Q: The target is a cupin domain-containing protein from Streptomycetaceae, possibly just one domain of it: MPVVQTITLAPGDDTGWHFHPGRVDVVVLSGTLTRTLHDGRIEVSHAGDSLVELGGPAYIHVGHNRGTVPVVLVATYEAPEGCPLAVPVTEPEWIRSGAERCED

The starting binder is a 75-residue minibinder: MITEEEYIADVAAFLSWLSRLKRLLRQLRRASKSGNRAKARRIRRQIATTLFYLRWALKFMKAYIKQQKKKKKKR

This is the structural model for those sequences.
Amino acid sequence: MPVVQTITLAPGDDTGWHFHPGRVDVVVLSGTLTRTLHDGRIEVSHAGDSLVELGGPAYIHVGHNRGTVPVVLVATYEAPEGCPLAVPVTEPEWIRSGAERCED
Amino acid sequence: MITEEEYIADVAAFLSWLSRLKRLLRQLRRASKSGNRAKARRIRRQIATTLFYLRWALKFMKAYIKQQKKKKKKR
């Protein structure tokens, strides 16, 4: 049974790096959400946008509110039974070092 | 429902973290032999983090396999 939560990020706040054990569908109700993804890409989502966060530890990410108004999100979680909705992690060293981005 | 895309990405990440673990073990051996205690401690933390990701990747693989078995059994 999916869990639905409303999340509010104050200006300057972030979610911390994390992954979800299951897929999450997100709708941005207000504000602008800036996310850094597992591969270092930046995605910006505005009020009215929807997005999907894939499940599993390969898909770590962090969300920031870099704006001046609150970001309000509605998230629908499909976490496997017995798993948390999110698993916090530290910023990956391989993203910072760039060593894991070699062609092989 | 775990998708095949998610499963493939999870397995690919597992293999990458396993390679990282092998490199870290070599680096730890070298740091320990040279007596560089600060470096050895940093490497041990990196190994712990890598093992954390390996454990979650394996858990996710098992969940997908279990899901696929239930689909076949319902047929």

Where do they meet?

A: Two binder helices lie against target loops. On the first, E6, A9, A13 and W17 cover the target's L54 to Y59 stretch, and R20 pairs with target E93. On the second, F52, Y53, W56 and F60 meet a largely nonpolar target surface including F19, P21, P57, V87 and V89. All structures and binding changes here are computed, not measured.

Q: Binder D10 grazes target P57, while K74 has no steady contact. Would D10→N + K74→N be preferred over the starting design?

A: Yes, it is predicted to bind far better and becomes the running best. N10 hydrogen-bonds to the backbone of target G55 and A58 and rests on G56, though binder F60 loses target P57. N74 touches nothing. Unlike aspartate, asparagine can donate hydrogen bonds to backbone carbonyls, so N10 is the likelier cause, although it isn't tested alone.

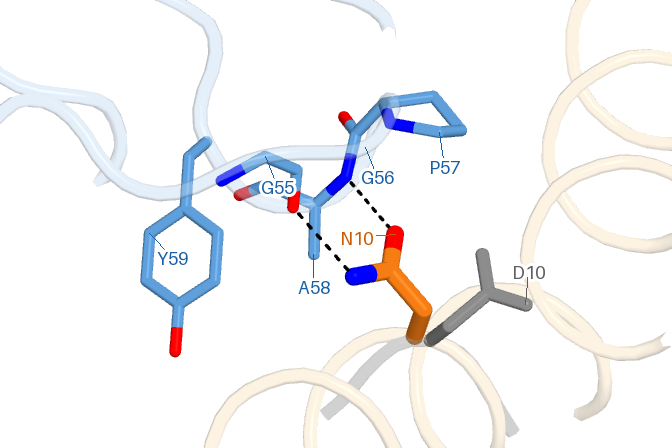
D10→N beside target G55 to Y59, with the old side chain gray, the new one orange and target residues blue. In every panel, a dashed line is a polar contact in that particular model; the text follows the consensus of the predictions, so the two can differ.

Q: L24, on the first helix, makes no lasting contact. Is binding lower or higher after L24→K?

A: Neither; the prediction is essentially the same, so L24 stays. The lysine forms a salt bridge with target D104, but an exposed pairing at the end of a chain may be worth little.

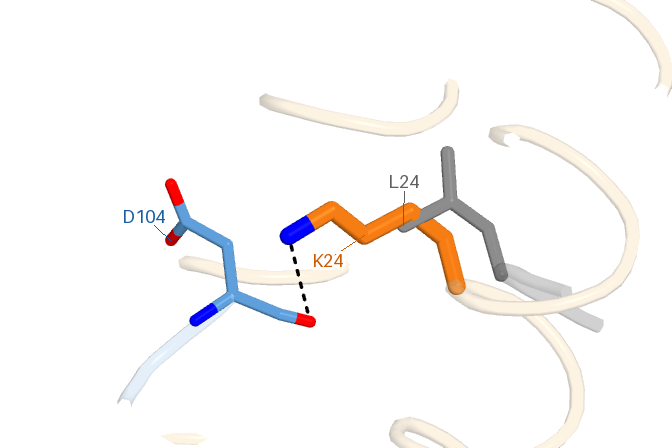
L24→K with target D104.

Q: In the running best, binder R20 no longer holds a steady contact. Is binding preserved, improved or reduced following R20→L?

A: Preserved, as modelled. Leucine makes no contact either, and R20 stays.

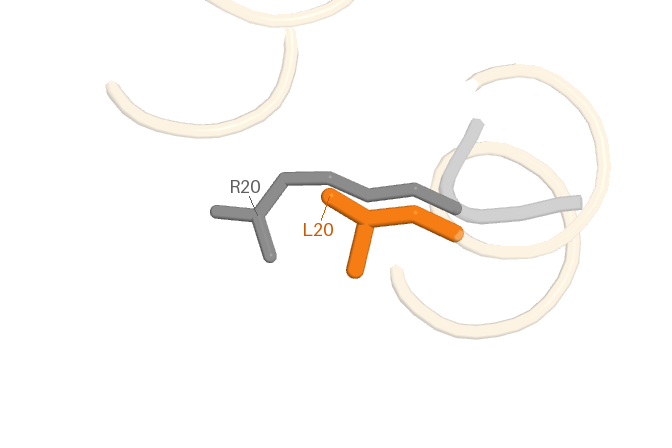
R20→L, with no target residue close enough to draw.

Q: Binder E6 lies against target L54 and hydrogen-bonds to the G55 backbone, while binder Y53 touches target V89. Should I worry about E6→V + Y53→V?

A: Yes, binding is predicted to worsen greatly, and both are dropped. No reliable complex emerges. Valine is short, cannot make glutamate's hydrogen bond and suits helices poorly, so either substitution could be responsible.

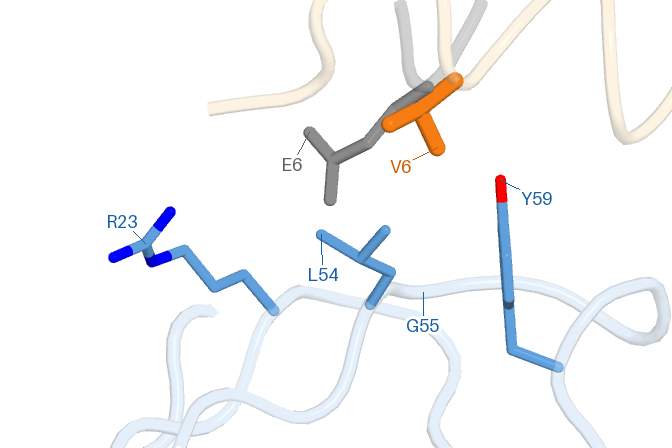
E6→V near target R23, L54, G55 and Y59.

Q: Binder A9 sits against target Y59, and binder Y53 against target V89. Would you expect A9→F + Y53→A to loosen the hold?

A: Yes, the predicted hold loosens, so neither is kept. The binder shifts: F9 touches target H38, A58 and Y59, while A53 and binder T49 meet target W94. The added ring may push the binder out of place, or alanine may leave a gap. New contacts need not mean a better fit.

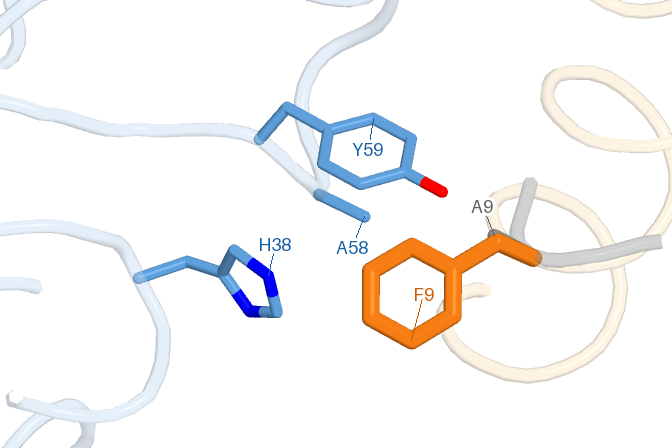
A9→F with target H38, A58 and Y59.

Q: Binder S16, W17 and T49 have no steady contacts in the running best. Might S16→F + W17→F + T49→D bind more poorly?

A: No, it should bind better by the prediction, and all three carry forward. Both phenylalanines press on target W94, and D49 brushes target T90. Binder R20 also reaches target W94, binder Q46 hydrogen-bonds to target E93, and binder Y53 gains target I60. Enclosing the tryptophan's broad ring plausibly drives the gain, though no single substitution can take the credit.

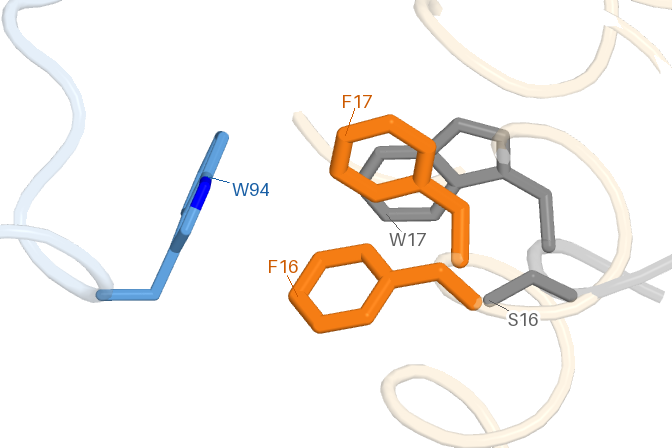
S16→F and W17→F with target W94.

Q: Binder Y53 now touches target P57, I60, V89 and W94. Would Y53→L be preferred over the running best?

A: Yes, it is predicted to bind better and takes over. Leucine retains target I60 and W94, and binder F17 gains target P57. A more compact, still hydrophobic side chain may let the neighbors settle closer. Valine and alanine could be too small, though both came with other substitutions.

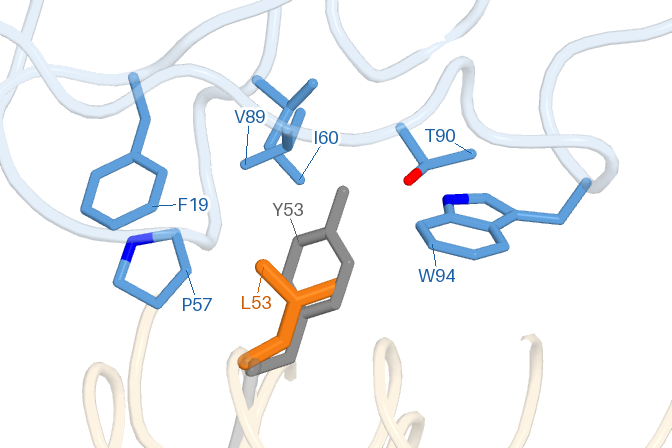
Y53→L among target F19, P57, I60, V89, T90 and W94.

Q: Binder E6 and N10 hydrogen-bond to the target backbone around G55, and binder R20 now engages target E93 and W94. Is binding lower or higher after E6→W + N10→M + R20→W?

A: Much lower in the prediction, with no dependable placement for the binder, so the variant is discarded. It gives up the hydrogen bonds and the salt bridge together while adding bulk. Their shares of the loss can't be separated.

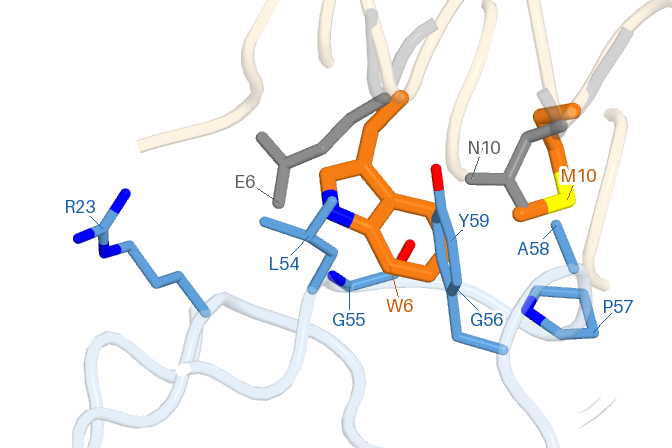
E6→W and N10→M laid onto the earlier design's pose, near target R23 and L54 to Y59.

Q: Binder R23 has no steady partner, F52 rests on target V87, and K59 skims target C83. Is binding preserved, improved or reduced following R23→V + F52→R + K59→E?

A: Predicted binding is reduced, and none is kept. No new side chain holds a contact, and a salt bridge between binder R42 and target E103 doesn't make up the difference. Trading a ring on a nonpolar patch for a charge is the likeliest cost.

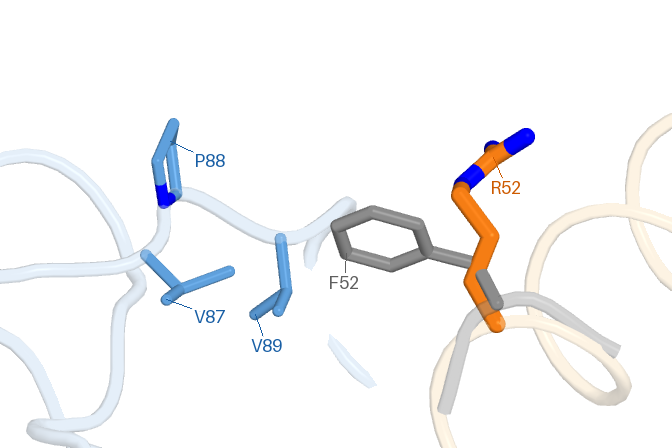
F52→R near target V87, P88 and V89.

Q: Binder N10 bonds to the backbone of target G55 and A58, and binder R20 contacts target E93 and W94. Could N10→W + R20→I wreck binding?

A: Yes, it is predicted to be far worse, with no trustworthy pose, and is set aside. Tryptophan probably crowds the loop that asparagine fits. Losing R20 may also matter, since leucine was tolerated there only when the arginine lacked steady contacts.

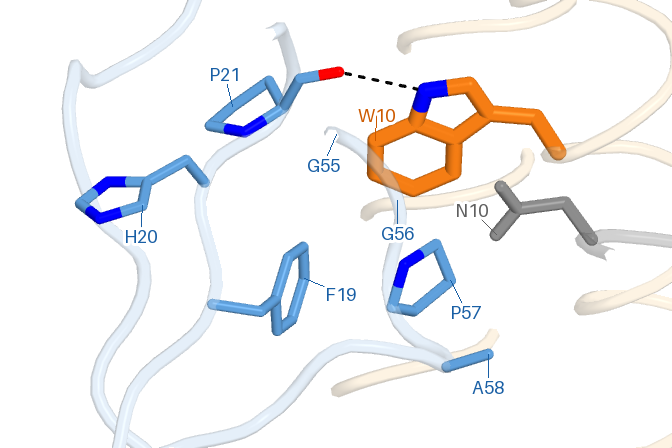
N10→W near target F19 to P21 and G55 to A58.

Q: Binder F16 leans on target W94, and binder A57 just reaches target P57. Would you expect F16→H + A57→P to loosen the hold?

A: Yes, the computed hold loosens sharply, so both are left out. The binder finds no convincing position. Proline may disrupt the second helix right beside its W56, and histidine is a more polar partner for the target's tryptophan. Either could explain it.

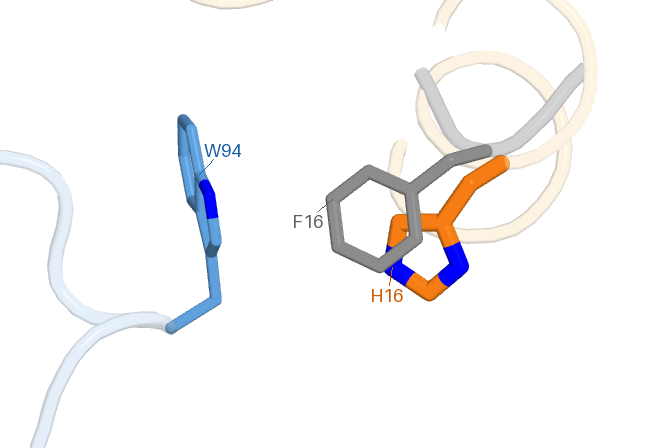
F16→H laid onto the earlier design's pose, with target W94.

Q: Binder L25 and Q68 have no regular contact with the target. Might L25→R + Q68→E bind more poorly?

A: No, predicted binding is similar, and the running best stands. Neither new residue engages the target. Binder L53 picks up target F19 and V89, without evident benefit.

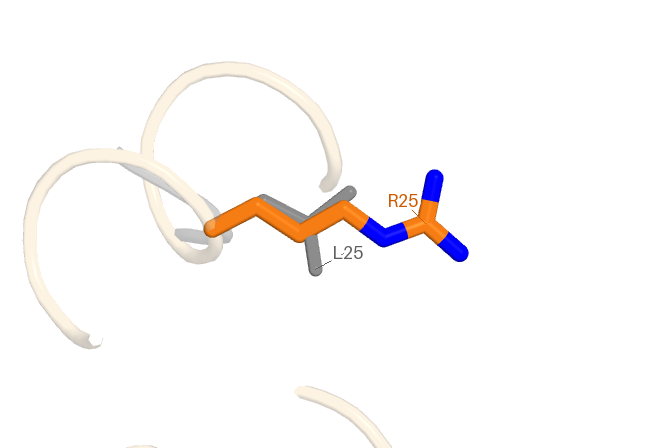
L25→R, with no target residue within drawing range.

Q: Binder S19 and L25 lack steady contacts, and K59 lightly touches target C83. Would S19→R + L25→R + K59→A be preferred over the running best?

A: No, neither is predicted to bind better, so nothing carries forward. None of the three new residues holds a contact. K59 looks dispensable, which adds to the suspicion that F52→R caused the earlier loss.

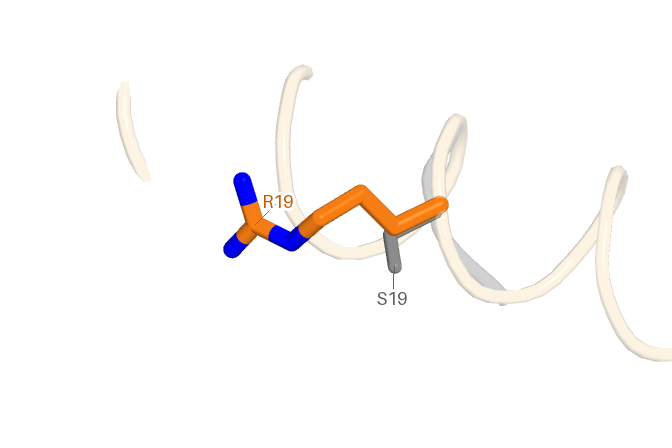
S19→R, with no target residue near enough to show.

Q: Binder L53 nestles against target I60 and W94. Is binding lower or higher after L53→N?

A: Far lower as computed, with no reliable pose, so leucine stays. Asparagine is about the same size but polar, and this substitution comes alone. That suggests the position needs hydrophobic character as well as a suitable size.

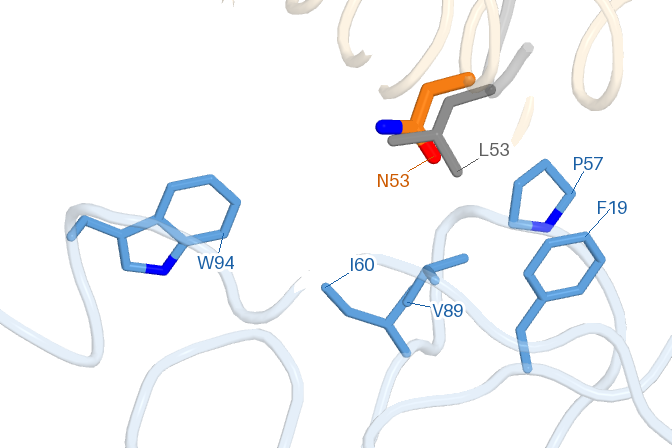
L53→N among target F19, P57, I60, V89 and W94.

Q: Neither binder S19 nor R45 steadily touches the target. Is binding preserved, improved or reduced following S19→R + R45→S?

A: Preserved in the prediction, and the variant isn't adopted. Both positions remain free of contacts, so moving a positive charge between the helices seems immaterial.

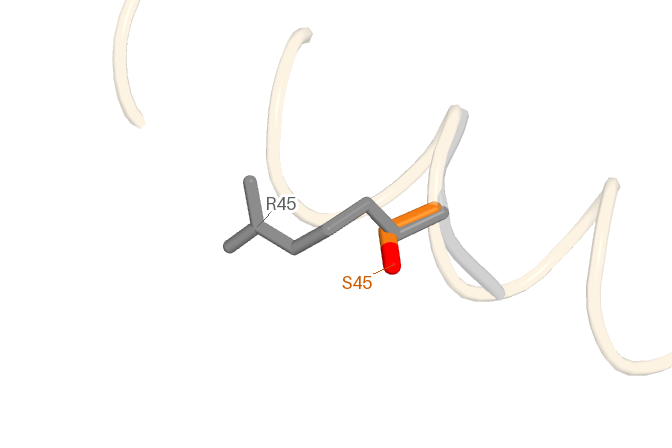
S19→R's partner substitution R45→S, with no target residue close enough to draw.

Q: Binder L54 follows L53 but has no steady contact itself. Should I worry about L54→I?

A: No, it seems to leave predicted binding alone, and L54 stays. Isoleucine makes no contact either. Neighbors in a helix point about a hundred degrees apart, so their roles can be very different.

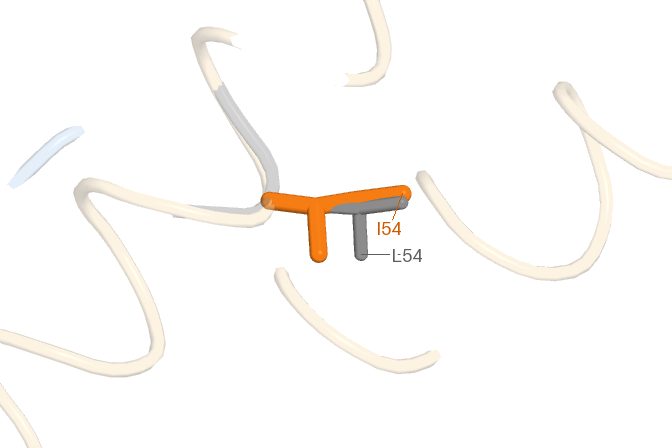
Binder L54→I, with no target residue within drawing range.

Q: Binder Q27, S34 and I43 have no lasting target partners. Would you expect Q27→E + S34→A + I43→V to loosen the hold?

A: No, the modelled hold is unchanged, as is the running best. These modest substitutions create no contacts.

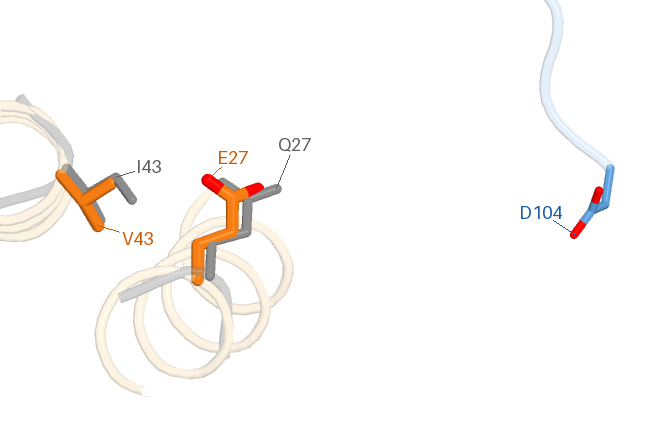
Q27→E and I43→V, with target D104.

Q: Binder S34 and N36, the latter in the loop between the helices, lack steady contacts too. Might S34→A + N36→D bind more poorly?

A: No, binding is expected to be similar, and neither is retained. Both stay off the interface, which probably explains why the added charge has no evident effect.

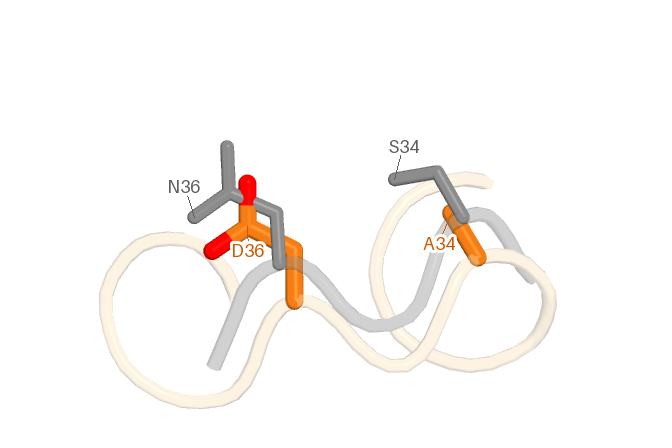
S34→A and N36→D, with no target residue near enough to show.

Q: Which design is best overall?

A: The one carrying D10→N + S16→F + W17→F + T49→D + Y53→L + K74→N. It has a confident modelled interface and is predicted to bind far better than the start.

Its sequence is: MITEEEYIANVAAFLFFLSRLKRLLRQLRRASKSGNRAKARRIRRQIADTLFLLRWALKFMKAYIKQQKKKKKNR

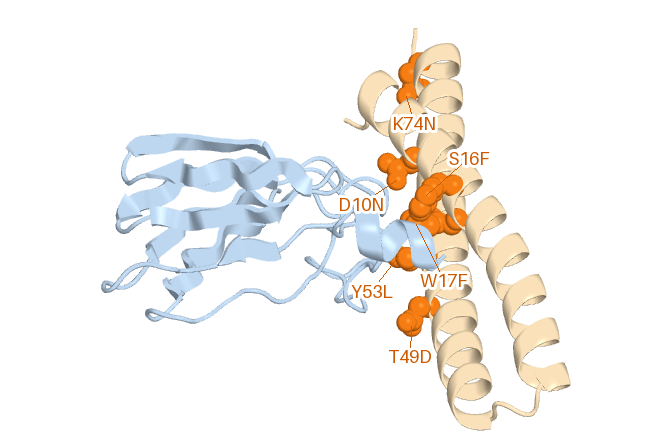
The whole final complex, with the target pale blue, the binder pale orange and side chains that differ from the start as orange spheres.

Q: What does this target want from a binder?

A: The predictions favor polar side chains that can hydrogen-bond to its exposed loop backbone: binder E6 for target G55, and binder N10 for target G55 and A58. Small alanines at binder positions 9 and 13 fit beside that loop.

They also favor hydrophobic cover for target W94, supplied by binder F16, F17 and L53. Position 53 has the most direct evidence, with leucine ahead of tyrosine and far ahead of asparagine. Around this patch, binder R20 and Q46 pair with target E93, and binder D49 hydrogen-bonds to target T90, though their individual worth is uncertain.

The second helix's aromatics complete the interface. F52 rests on target V87, F60 on target G55 and G56, and W56 spans target F19, P21, P57, C83, P84 and V87. W56 and F60 are never varied, so their importance is inferred from contacts.

The predictions argue against a polar residue at binder position 53. From combined substitutions, they also caution against nonpolar replacements at 6 and 10, bulk at 9, a more polar ring at 16, charge at 52 and proline within the second helix. Substitutions that stay off the interface make little predicted difference.